This exercise concerns the K Homology domain-containing protein from the DPANN group and a nanobody meant to bind it.

Target sequence: MQQKYLISETIKISPKRIGNLIGKQGVFKKNLEEKLNAKLTINSKEGTILCLLNDYDAYQKLNNIIIAISRGFSNKDVFLLLKPDFICSIIKLGNNKKTNIRQKSRIIGEKGKIKKSLERLCSVKISIYGKTICLIGKNKDMFLCQSAINNLLKGVKHNIALEILKKRKQEEKHNQENQ

Starting nanobody: QVQLQESGGGLVQAGGSLTLSCAVSGLTFSDLATGWFRQAPGKEREFVAAISWDGSLTYYTDSVKGRFTISRDNAKNTVFLQMNSLKPEDTAVYYCAASRVFWLNPNFLGKGFDYWGQGTQVTVSS

Nothing here was tested at the bench: the structures and the effects on binding alike are computational predictions.

What is the expected effect on binding of F108Y, a mutation in the nanobody's third binding loop, CDR3 (residues are counted straight along the chain)? It is expected to enhance binding, so Tyr108 enters the running best. In the starting design, Phe108 lies against the target's Ile87, Asn139 and Phe143. Tyr108 keeps Ile87 and Asn139 but loses Phe143. The added hydroxyl may suit the polar neighbor Asn139, though no hydrogen bond appears between them, so the contacts explain the gain only in part.

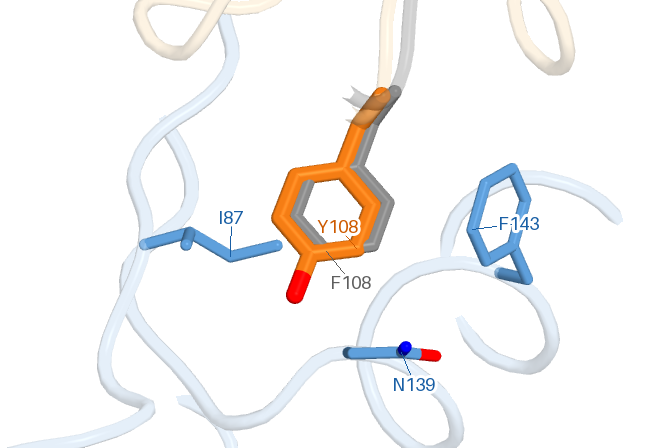
Close-up of F108Y, with the old side chain in gray, the new one in orange and the target's Ile87, Asn139 and Phe143 in blue. Here and below, any dashes link polar atoms that lie close in one sampled model; the discussion ignores those that don't recur across predictions.

Does the T34M/W103Y mutant gain or lose affinity for the target, with one mutation in CDR1 and the other in CDR3? Neither: its predicted affinity is about unchanged, and the running best stays as it was. Residue 34 has no steady contact with the target as Thr or as Met. Trp103 covers the target's Ile87, Ser89, Met142 and Phe143; Tyr103 gives up Met142 but makes a hydrogen bond to Gln146. A smaller aromatic with a polar group may be trading some buried surface for that bond.

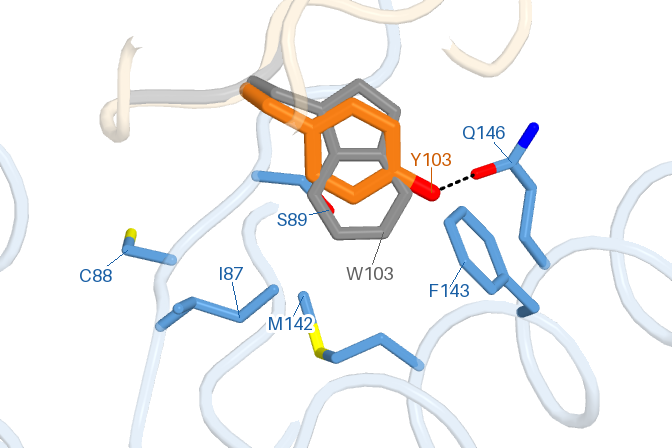
Close-up of W103Y beside the target's Ile87, Ser89, Met142, Phe143 and Gln146.

Does R100K/Y108H, a pair within CDR3, help or hurt? It is predicted to hurt, and both mutations are dropped. Arg100 pairs with the target's Lys92, backbone to backbone. Lys100 loses that pairing and only grazes Ile90, Ile91 and Lys92. His108 still rests against Ile87 and Asn139, and even gains a hydrogen bond to Asn139. The lost backbone pairing is the likelier cause, but the two mutations are not separated.

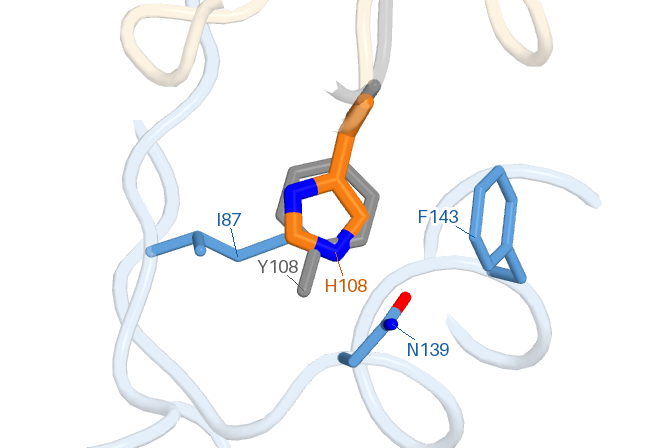
Close-up of Y108H with the target's Ile87, Asn139 and Phe143.

Is the L57F/N105S mutant, which alters CDR2 and CDR3, likely to gain or lose affinity? It is likely to lose a great deal, so the running best keeps Leu57 and Asn105. Leu57 sits against the target's Ile67, while the larger Phe57 also reaches Arg71 and Ile90. Ser105 keeps the contact with Ile87 that Asn105 had. Elsewhere, the binder's Asp31 gains a hydrogen bond to the target's Asn95. On paper the interface grows, so the contacts do not explain this large predicted loss.

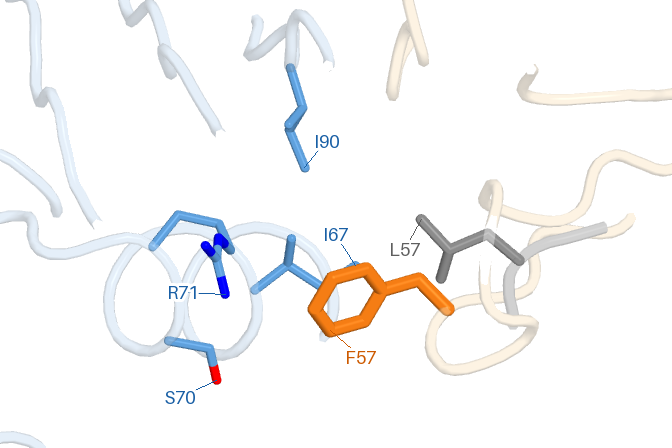
Close-up of L57F near the target's Ile67, Arg71 and Ile90.

Does R100Y/W103N bring about stronger binding than that of the running best? No, binding is predicted to weaken, and neither mutation is kept. Tyr100 preserves the backbone pairing with the target's Lys92. The larger change is at 103, where Asn gives up the Trp's contacts with Ile87, Met142 and Phe143 for hydrogen bonds to Ser89 and Gln146. A small polar side chain probably cannot replace a broad aromatic one over such a greasy patch, although R100Y may contribute too.

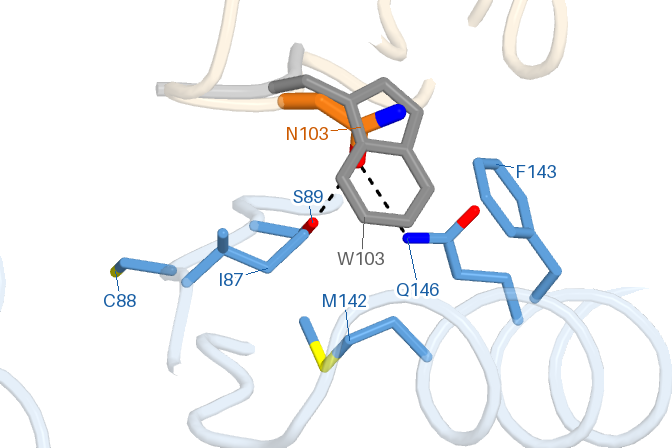
Close-up of W103N beside the target's Ile87, Ser89, Met142, Phe143 and Gln146.

What is the verdict on V101T/W103Y, two CDR3 mutations, one of them already seen in other company? Beneficial, by prediction, and both enter the running best. Thr101 stays against the target's Ile91 and Gln146, as Val101 did, and adds a hydrogen bond to Gln146. Tyr103 keeps all of the Trp's contacts and both touches and hydrogen-bonds Gln146. The Arg100 side chain also gains a hydrogen bond to the backbone of Lys92, and the backbone of Gly112 gains one to Gln146. Polar groups near Gln146 seem to suit this site, but the pair shares the credit.

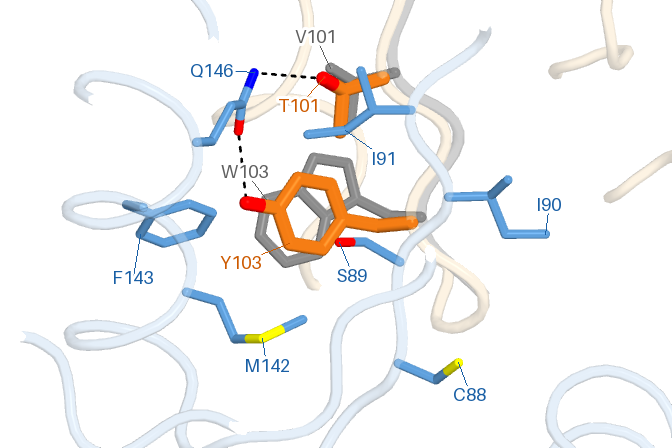
Close-up of W103Y and V101T with the target's Ser89, Ile91, Met142, Phe143 and Gln146.

What effect should S56G, a lone mutation in CDR2, be expected to have on binding? It is expected to diminish binding, so Ser56 stays. Neither Ser nor Gly makes steady contact with the target here. Elsewhere, the binder's Tyr59 and Tyr108 gain hydrogen bonds to the target's Asn64 and Asn139, while the backbone of Gly112 loses its bond to Gln146. Those contacts do not account for the loss. Glycine is the most flexible residue, so a looser loop is one possible reason.

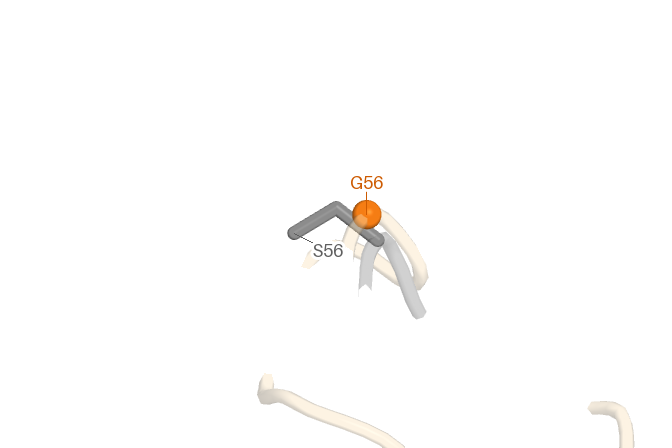
Close-up of S56G, with no target residue close enough to be drawn.

Does the L57V/R100G/Y103W mutant gain or lose affinity, given that it trims two side chains and puts Trp back at 103? It is predicted to lose affinity heavily, and the running best is untouched. The model cannot place this mutant reliably on the target, so its new contacts cannot be read. At stake are Leu57 against Ile67, the Arg100 side chain's hydrogen bond to the backbone of Lys92, and Tyr103's hydrogen bond to Gln146. Glycine has no side chain to replace the Arg's, which may matter, but three mutations at once leave the cause open.

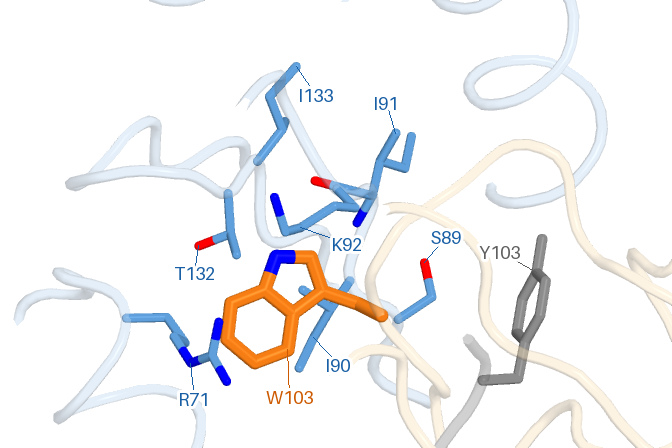
Close-up of Y103W laid onto the earlier design's pose, with the target's Ser89, Ile90 and Ile91 among the residues drawn.

Does D31Q/T101E, which neutralizes an acid in CDR1 and adds one in CDR3, help or hurt? It is predicted to hurt badly, and both mutations are discarded. Again no dependable pose emerges. In the running best, Asp31 forms a salt bridge with the target's Lys92, and Thr101 sits against Ile91 and Gln146. Gln31 has no charge to offer the lysine, and Glu101 would bring a charge next to greasy Ile91. Either could be to blame.

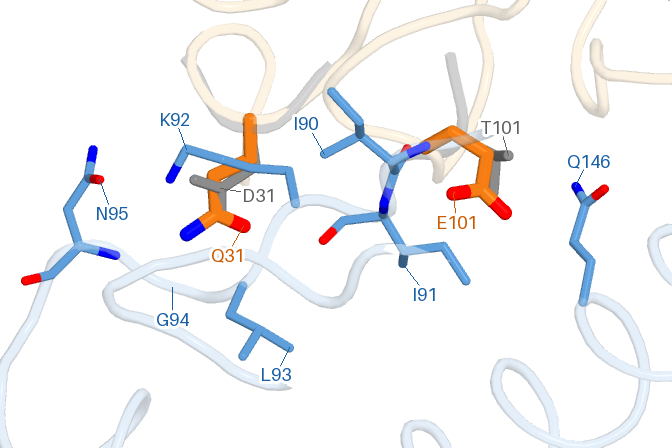
Close-up of T101E and D31Q laid onto the earlier design's pose, with the target's Ile91, Lys92 and Gln146 among the residues drawn.

Is S99G/N107R/K111F, a CDR3 triple, likely to gain or lose affinity for the target? It is likely to gain, and all three mutations enter the running best. Ser99 only grazes the target's Gln146, and Gly99 has no steady contact; residue 107 has none as Asn or as Arg. Lys111 lies against Phe143, and Phe111 does too, while its backbone gains a hydrogen bond to Gln146. Some contacts disappear, including Thr101's hydrogen bond to Gln146. An aromatic ring probably suits Phe143 better than a charged chain does, but the triple does not isolate K111F.

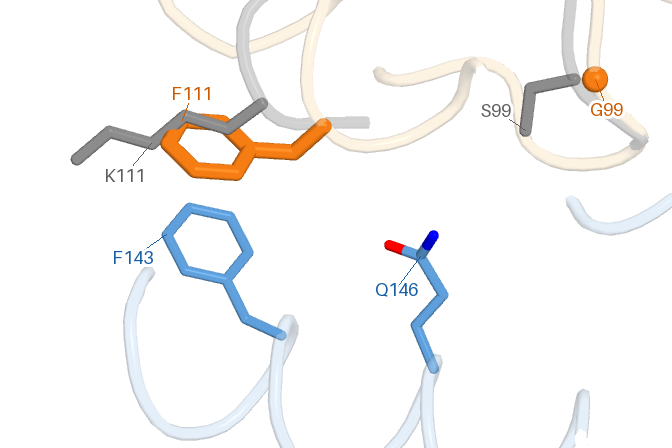
Close-up of K111F and S99G with the target's Phe143 and Gln146.

Does D31G/R100L/T101I bring about stronger binding than that of the running best? No, binding is predicted to weaken greatly, and nothing is carried forward. Gly31 loses the salt bridge and hardly reaches the target's Lys92. Leu100 loses both the backbone pairing and the side-chain hydrogen bond to that same lysine. Ile101 still covers Ile91 and Gln146. Losing charge and polar bonding around Lys92 is a reasonable explanation, with the shares of the three mutations unknown.

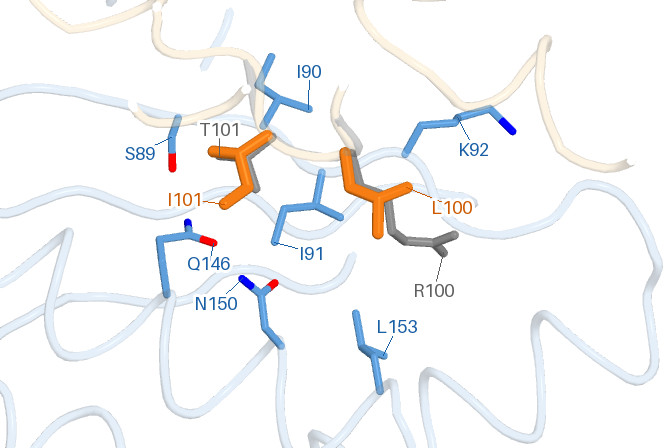
Close-up of T101I and R100L with the target's Ile90, Ile91, Lys92 and Gln146 among the residues drawn.

What is the verdict on W53I/Y103R, which removes one aromatic from CDR2 and another from CDR3? Strongly detrimental, by prediction, so both aromatics remain. The mutant has no trustworthy pose. In the running best, Trp53 lies against the target's Ile90 and Lys92, and Tyr103 covers Ile87, Ser89, Met142 and Phe143 while bonding to Gln146. A charged Arg is a poor match for that largely greasy patch, though W53I may also cost something.

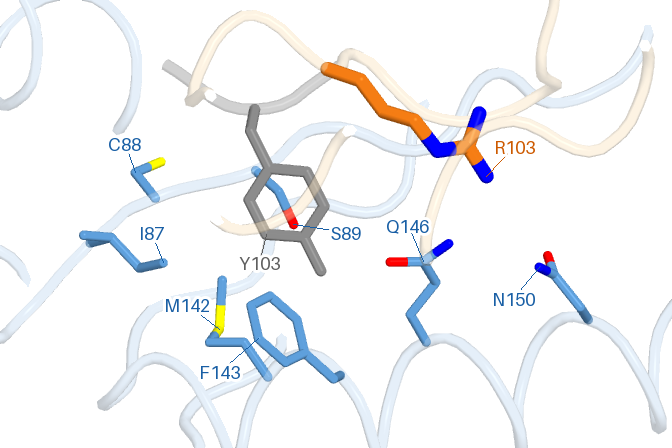
Close-up of Y103R laid onto the earlier design's pose, with the target's Ile87, Met142, Phe143 and Gln146 among the residues drawn.

What is the expected effect of D31L/Y103S on binding? It is expected to diminish binding severely, and the running best holds. The whole binder shifts on the target, and neither Leu31 nor Ser103 finds a steady contact. The salt bridge to Lys92 disappears, as do the contacts of Tyr103. Leu lacks the needed charge and Ser lacks the ring, so both losses plausibly count.

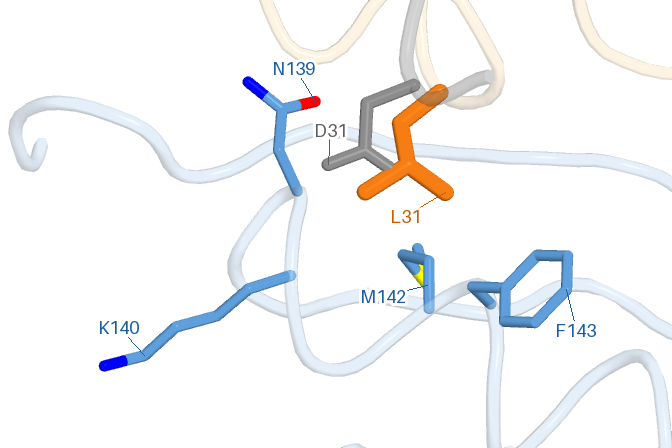
Close-up of D31L, with the old binder laid onto the new pose and the target's Asn139, Lys140, Met142 and Phe143 drawn.

Does the L57F/Y103H mutant, which brings Phe back to position 57, gain or lose affinity for the target? It is predicted to lose much of it, and neither mutation is kept. Phe57 touches the target's Ile67 and Ile90. His103 keeps Ser89, Phe143 and the hydrogen bond to Gln146, but gives up its hold on Ile87 and Met142. Asp31 turns to a hydrogen bond with Asn95 and no longer rests against Lys92. The smaller, more polar ring at 103 may cover the greasy patch poorly, but L57F is not cleared of blame.

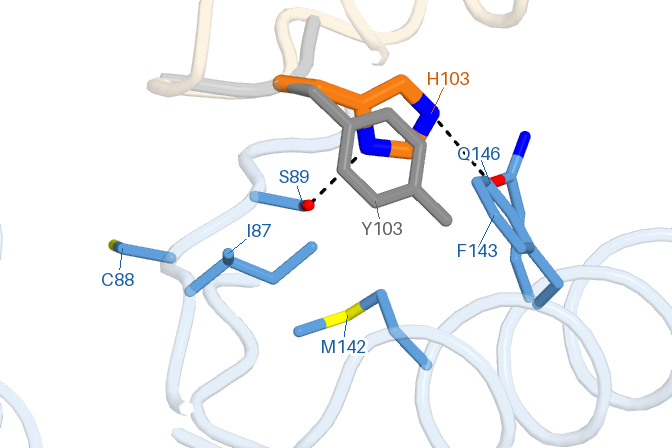
Close-up of Y103H beside the target's Ile87, Ser89, Met142, Phe143 and Gln146.

Does W53F/F111H, which swaps one aromatic for another at two positions, help or hurt? Neither, by prediction: binding stays about level, and the running best keeps Trp53 and Phe111. Phe53 still covers the target's Ile90 and Lys92. His111 still meets Phe143, and its backbone still bonds to Gln146. The shared aromatic character probably explains the tolerance.

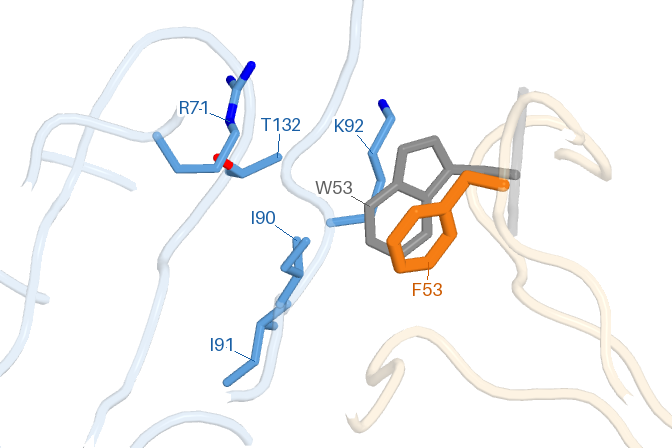
Close-up of W53F with the target's Ile90 and Lys92 among the residues drawn.

Is the D31V/T101V/Y108W mutant likely to gain or lose affinity? It is likely to lose affinity, so all three mutations are dropped. Val31 still touches the target's Lys92 but cannot form the salt bridge. Val101 keeps the contacts of Thr101. Trp108 still lies against Ile87, Asn139 and Phe143 but loses Tyr's hydrogen bond to Asn139. Arg100's backbone pairing with Lys92 also goes. The missing charge at 31 is a likely contributor, not a proven one.

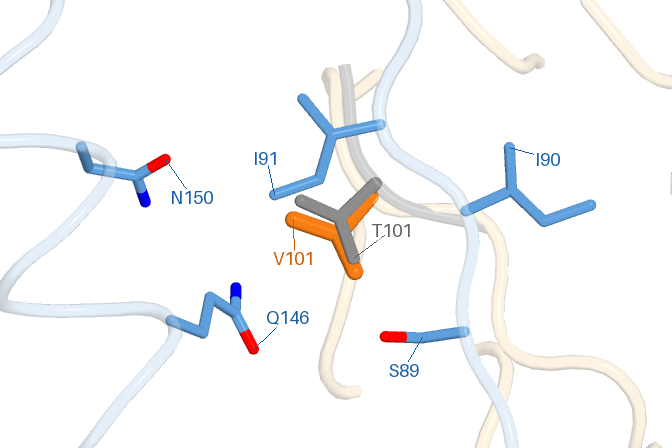
Close-up of T101V with the target's Ile91 and Gln146 among the residues drawn.

Does Y59P/F111Y, one mutation in CDR2 and one in CDR3, bring about stronger binding than that of the running best? No, predicted binding roughly matches it, and the running best does not change. Tyr59 only grazes the target's Asn64, and Pro59 makes no steady contact. Tyr111 keeps the contact with Phe143 and the backbone hydrogen bond to Gln146. The backbone of Leu104 loses its bond to Asn64, apparently at little cost. One aromatic seems to stand in well for another at 111.

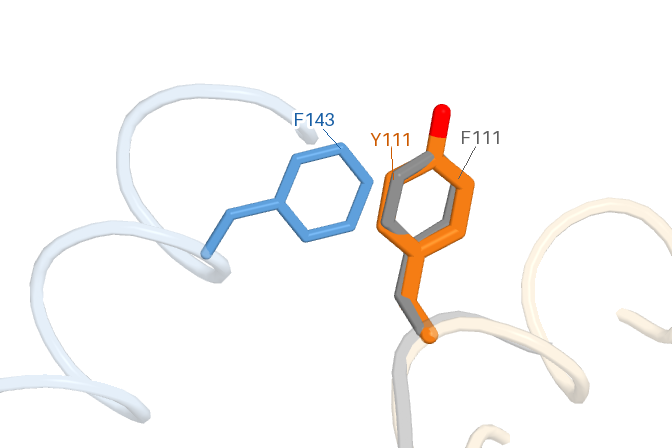
Close-up of F111Y with the target's Phe143.

What is the verdict on R100M, made alone in CDR3? Neutral, by prediction, and Arg100 stays in the running best. Met100 gives up the side-chain hydrogen bond to the backbone of the target's Lys92, but rests against Ile91 and keeps the backbone pairing with Lys92. The greasy contact may compensate for the lost polar one.

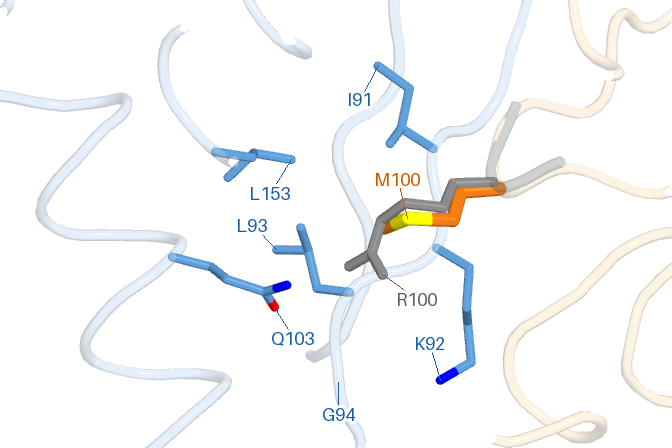
Close-up of R100M with the target's Ile91 and Lys92 among the residues drawn.

The overall best is therefore the design that carries F108Y, V101T, W103Y, S99G, N107R and K111F, and it is predicted to bind far better than the starting nanobody.

Final nanobody: QVQLQESGGGLVQAGGSLTLSCAVSGLTFSDLATGWFRQAPGKEREFVAAISWDGSLTYYTDSVKGRFTISRDNAKNTVFLQMNSLKPEDTAVYYCAAGRTFYLNPRYLGFGFDYWGQGTQVTVSS

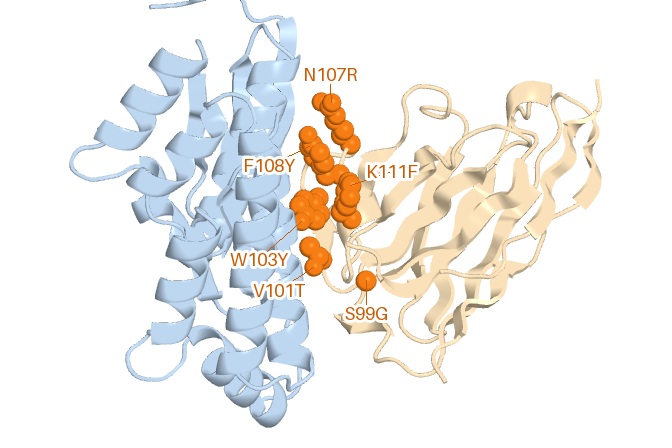
The whole final complex, with the target in pale blue, the binder in pale orange and the side chains that differ from the start as orange spheres.

What, then, does this target want from a binder? The predictions favor a CDR3 that pairs by backbone with the target's Cys88, Ile90 and Lys92, through Leu104, Phe102 and residue 100. At 100, Met does about as well as Arg while that pairing holds.

Position 103 calls for an aromatic that covers Ile87, Met142 and Phe143, and Tyr can also bond to Gln146. Asn, Ser, His and Arg there all appear in losing mutants, always in company. Position 108 favors Tyr over Phe, the one preference here shown by a single mutation. Position 111 favors an aromatic against Phe143, with Phe, Tyr and His apparently interchangeable. At 101, Thr belongs to a winning pair, while Glu, a charge beside Ile91, is best avoided.

Position 31 should stay acidic to face Lys92: every mutant lacking Asp31 is predicted to do worse, though none tests that change alone. Trp or Phe suits 53. Leu is the safe choice at 57, since mutants with Phe or Val there fare far worse, for reasons not isolated. Ser56 is better left alone even without touching the target, a reminder that contacts do not tell the whole story.